The target was a DUF4296 domain-containing protein from Flavobacterium.

Target sequence: MKKFIAIGLLLLFVSCRQGNAVEKPGKLIEREKMADILYDLSLLQAIRSQSPNTLRDENVDPQQYIYKKYAIDSITLAQNHKYYASKLEEYAKIQEEVKARVQARIKENEPKKDIKK

Starting nanobody, numbered sequentially along the chain: QVQLVESGGGLVQTGDSLRLSCAASGRILLISFLGWFRQAPGKERELVAAIRLGGGKTYYADFAKGRFTISRDNAKNMLYLRMSSLKPEDTAVYYCAAITRRPLDNWAEGVAYWGQGTQVTVSS

Predicted starting complex, target first:
Amino acid sequence: MKKFIAIGLLLLFVSCRQGNAVEKPGKLIEREKMADILYDLSLLQAIRSQSPNTLRDENVDPQQYIYKKYAIDSITLAQNHKYYASKLEEYAKIQEEVKARVQARIKENEPKKDIKK
Amino acid sequence: QVQLVESGGGLVQTGDSLRLSCAASGRILLISFLGWFRQAPGKERELVAAIRLGGGKTYYADFAKGRFTISRDNAKNMLYLRMSSLKPEDTAVYYCAAITRRPLDNWAEGVAYWGQGTQVTVSS
């Protein structure tokens, strides 16, 4: 009785804390590829916030661009994102990698020919 | 929309080193990789090396590992290929490329923009 109650409470707490019971997606995306997808999504979001006309000039739908590039649909991406997010320590590392990579890419992409100072 | 200008090719001797340069400009924000390809007479273009934009992860063809180094200068927006221990079989036209996606089995299919190419000739 107490043993089953404690196990049940633990499962509920982990589920409330984003996914002890999160199933593997039917189409699992590898960690490196998932990080690449999250990077591209974050980069496109930064472009939309800071330079909205850039995507308009390209006539690019950011969501369709990502889905085509990686041959995924929105359901597959959402399932994989939920799965990886349930792995709190691993997900935090992926997020740090993505943040650092976005920051590096934005800095690298300065269109200026000269760097003052 | 993306301009790629190579330089640094030429005639060298077996065992020499050579550094190729590529100035990449324009709208490269959505480009995923910059890379070098080569094409010897009668052969298809083949990947030599690629560098992933944002963090700089590198990829090399087997023949290039240990002899060639791809790098990028962020401040100058330059892509480099340092080639060392050159052999006559490295003789080819070398192309700078901007790659929007990598298909599983053929890097060239993901190329959106090619440079004009620079000739490298390695004499015996």

All structures and outcomes here were computed, and none was tested experimentally.

## Mutant 1: K57N

In the starting nanobody, the first template, K57 in CDR2 formed a salt bridge with target E32. According to the prediction, K57N made the binder far worse at holding the target. No reliable pose emerged, possibly because neutral asparagine could not replace the charge pairing.

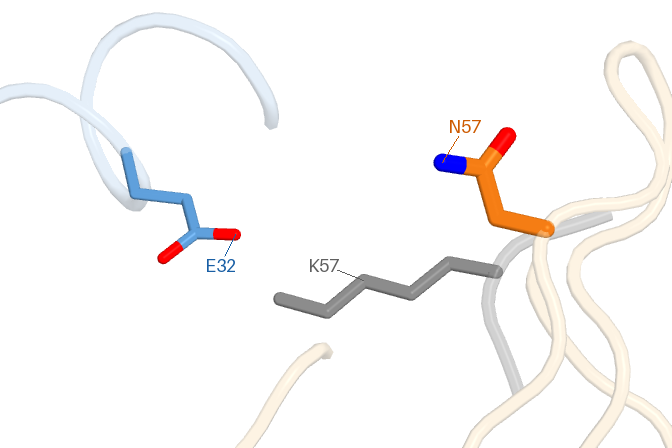
K57N near target E32, with the old side chain gray, the new one orange and target residues blue. Each close-up shows one of several predicted models, with close polar atoms joined by dashes; the text follows the consensus of the predictions, so the two can differ.

## Mutant 2: R27F

R27 in CDR1 lay against target E58. R27F had essentially no predicted consequence for complex formation, and the template stayed. Phenylalanine also rested on E58, suggesting that this contact did not depend on charge in this template.

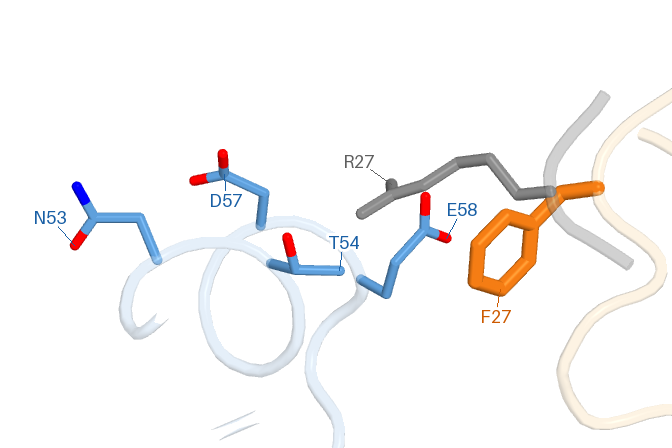
R27F with target N53, T54, D57 and E58.

## Mutant 3: G54S

The backbone of G54 in CDR2 hydrogen-bonded to target R101 and E108. Predicted binding strength for G54S was far lower than for the template. The model found no convincing placement, perhaps because the loop needed glycine's small size or backbone freedom.

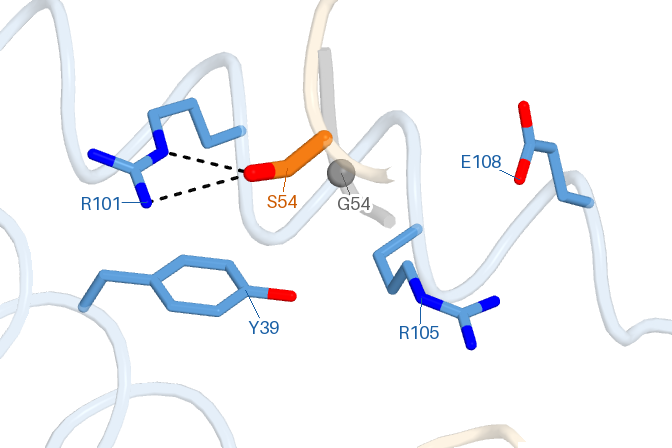
G54S with target Y39, R101, R105 and E108.

## Mutant 4: G54V

G54V put a branched, nonpolar side chain on the same hydrogen-bonding backbone. In the calculation, it appeared to compromise binding severely. The pose was again uncertain. With both polar and nonpolar replacements disfavored, the likely problem was having a side chain there at all.

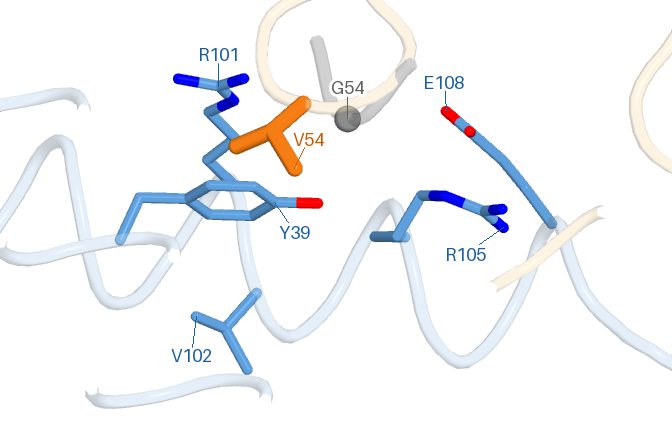
G54V laid onto the template's pose, near target R101, R105 and E108.

## Mutant 5: R52S

R52 in CDR2 made a salt bridge with target D36 and lay against target R101, despite their like charges. Introducing R52S greatly loosened the predicted grip on the target. No dependable pose remained, and serine was probably too short to supply either contact.

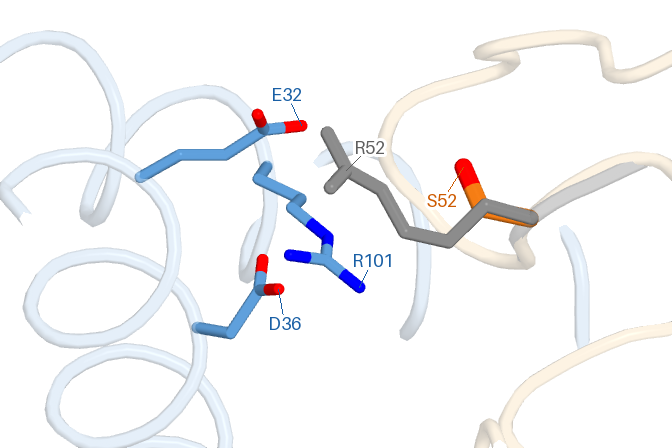
R52S laid onto the template's pose, near target E32, D36 and R101.

## Mutant 6: S32R

S32 in CDR1 hydrogen-bonded to target K69. The model rated S32R as much worse at holding the target. It could not place the binder with confidence, possibly because a long cation was crowded and repelled beside K69.

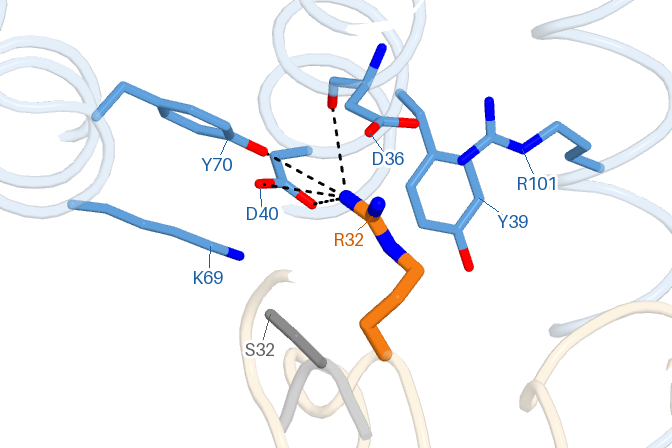
S32R with target D36, D40, K69 and R101.

## Mutant 7: R101A

The binder's own R101, in CDR3, only grazed target K69. R101A made no real difference to predicted complex formation and was not kept. Alanine settled against K69, so the long charged side chain seemed dispensable in this template.

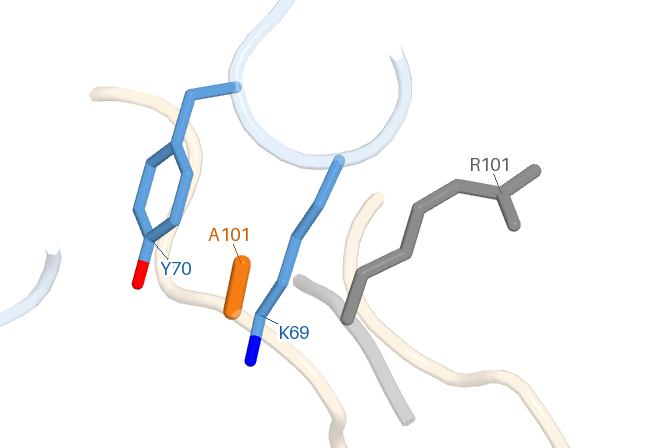
Binder R101A with target K69 and Y70.

## Mutant 8: L29D

L29 in CDR1 nestled against target I47, R105 and N109. Modelled binding strength for L29D was lower than for the template. Its pose was unresolved. Putting a charge against nonpolar I47 probably cost more than any attraction to R105 returned.

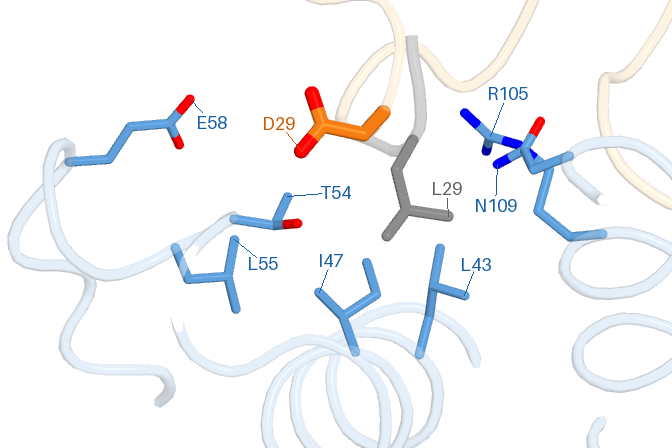
L29D with target L43, I47, R105 and N109.

## Mutant 9: T100S

T100 in CDR3 made only slight contact with target K69. In the prediction, T100S appeared to boost binding, and it became the template. S100 hydrogen-bonded to K69 through its backbone, perhaps because losing the methyl group let the loop approach more closely.

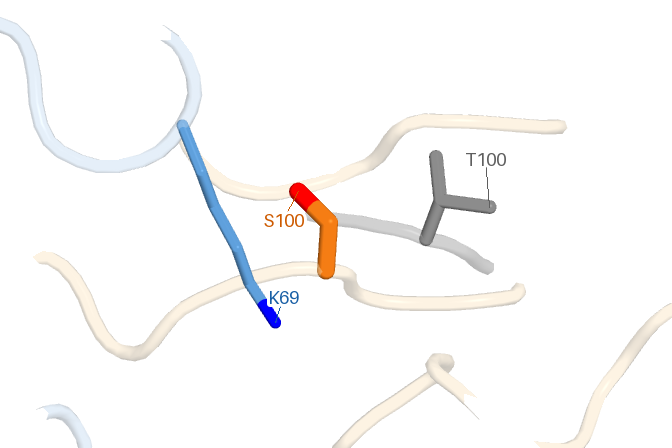
T100S with target K69.

## Mutant 10: R102K

R102 in CDR3 rested on target E32 and formed salt bridges with E32 and D36. Adding R102K greatly improved the predicted grip, and T100S/R102K became the template. Lysine kept both interactions with E32 but lost D36, and binder S32 lost its hydrogen bond to target K69. These contacts did not explain the gain, though a slimmer cation may have fitted better.

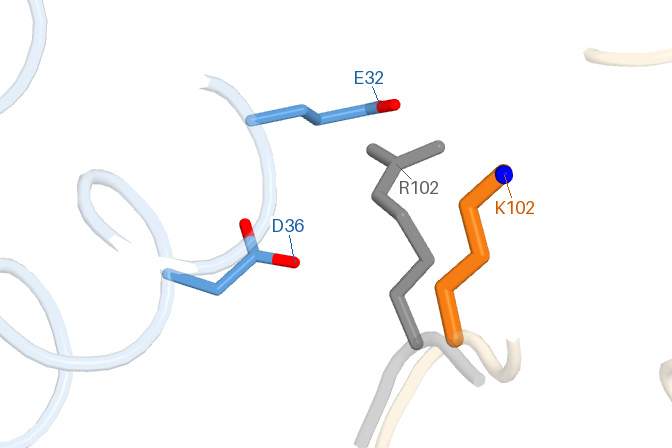
R102K with target E32 and D36.

## Mutant 11: R27F

In the T100S/R102K template, binder R27 sat near the like charge of target R56. According to the prediction, R27F now made the binder far worse at holding the target. No trustworthy pose was found. Removing a repulsion did not account for this, but the contrast with mutant 2 suggested that the effect depended on the template.

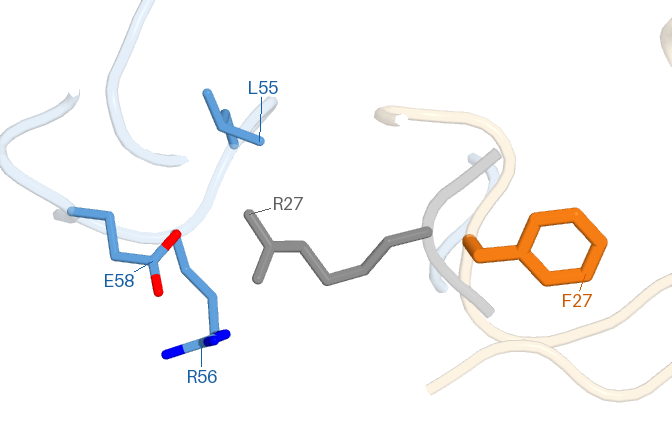
R27F laid onto the template's pose, near target L55, R56 and E58.

## Mutant 12: G55R

The backbone of G55 in CDR2 hydrogen-bonded to target E108. The predicted consequence of G55R for complex formation was a large loss. The binder had no well-defined placement. Although arginine could in principle pair with E108, it probably crowded or distorted the loop.

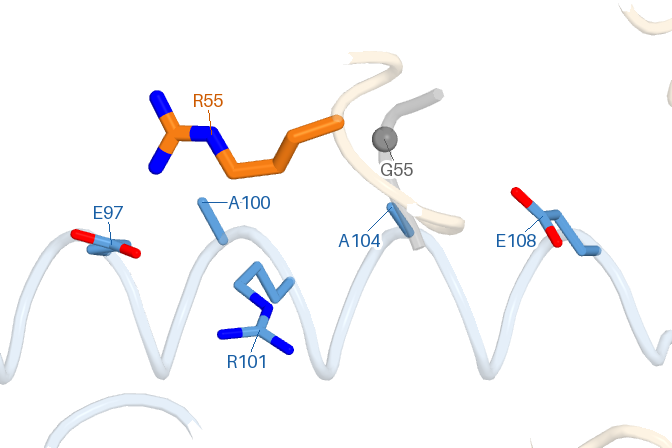
G55R with target E97, R101, A104 and E108.

## Mutant 13: Y59A

Y59 in CDR2 just brushed target E32. Computed binding strength for Y59A fell far below the template's. Alanine made no lasting contact. Binder K102 stopped packing against E32 and L29 left target N109, while R27 came to rest on target E58. The tyrosine may have supported the arrangement around E32.

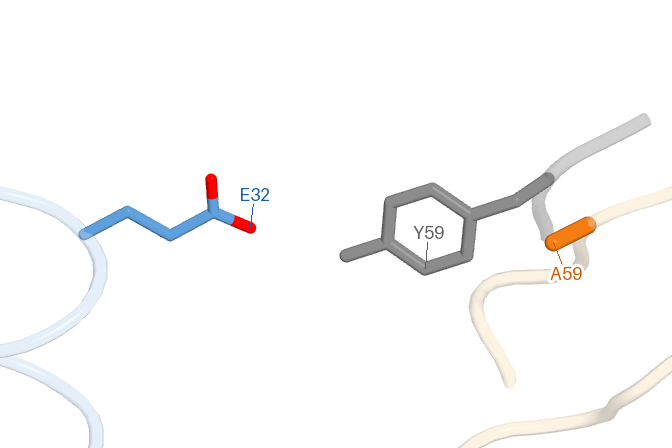
Y59A with target E32.

## Mutant 14: L104A

L104 in CDR3 lightly touched E30, in a target loop. In the calculation, L104A appeared neutral, and it was not carried forward. Alanine had no persistent contact, and binder R27 picked up target E58. The leucine's contact probably contributed little.

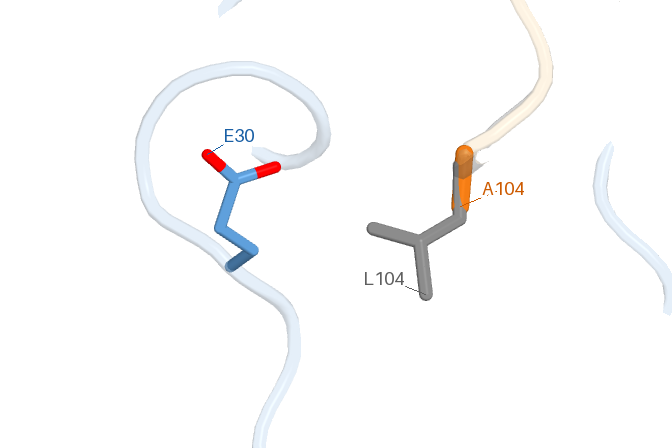
L104A with target E30.

## Mutant 15: A112L

A112 in CDR3 had no consistent contact with the target. Introducing A112L left the predicted grip about the same, and the template stayed. Leucine made no regular contact either, presumably because the position lay outside the interface.

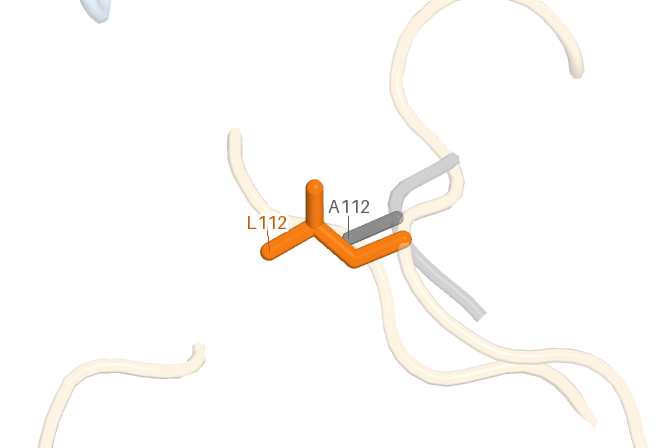
A112L, with no target residue close enough to draw.

## Mutant 16: L30I

L30 in CDR1 sat against L44 on a target helix. The model rated L30I as much worse at holding the target. Isoleucine lost L44 and only skimmed target Y65, K69 and R105, while binder R72 was no longer close to target R105. Branching nearer the backbone probably spoiled the nonpolar fit.

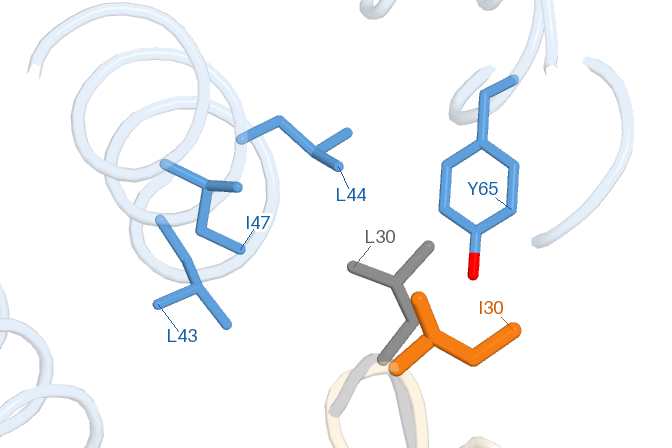
L30I with target L43, L44, I47 and Y65.

## Resulting design

The best design was T100S/R102K. Its predicted binding was far better than the starting nanobody's, with moderate confidence in the interface.

Final sequence: QVQLVESGGGLVQTGDSLRLSCAASGRILLISFLGWFRQAPGKERELVAAIRLGGGKTYYADFAKGRFTISRDNAKNMLYLRMSSLKPEDTAVYYCAAISRKPLDNWAEGVAYWGQGTQVTVSS

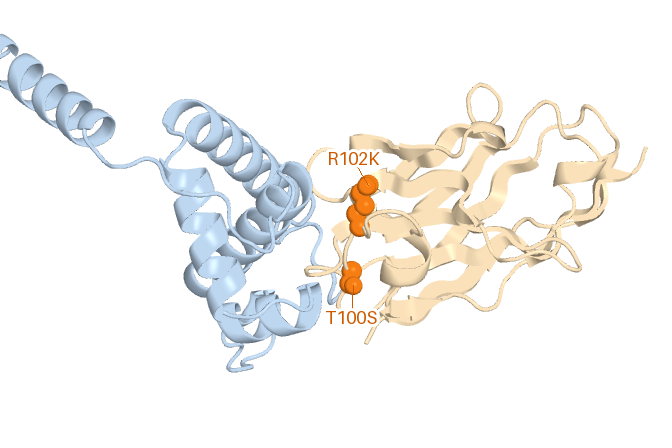
The final complex, with the target pale blue, the binder pale orange and the T100S and R102K side chains as orange spheres.

## What the predictions favored

The predictions favored nonpolar packing from CDR1 onto the target's helices, with leucine at binder positions 29 and 30 against target I47 and L44. In CDR2 they favored glycine at 54 and 55, whose backbones bonded to target E108, and a long arginine at 52 against target R101. Binder I28, L53, R72 and N74 also contacted the helix carrying target R101, R105 and E108, but were never varied.

In CDR3, serine was preferred to threonine at 100, beside target K69, and lysine to arginine at 102, paired with target E32. Binder R27, S32, K57 and Y59 were best left alone, although their contacts in the final model did not show why. Binder positions 101, 104 and 112 each tolerated the one replacement tried, without gain.

The changes to avoid, by these predictions, were side chains on the CDR2 glycines, a negative charge at 29, branching near the backbone at 30, a bulky cation at 32, and shorter residues at 52, 57 or 59. Phenylalanine at 27 was also disfavored once T100S/R102K was present, so a mutation that was neutral on one template needed checking again on the next.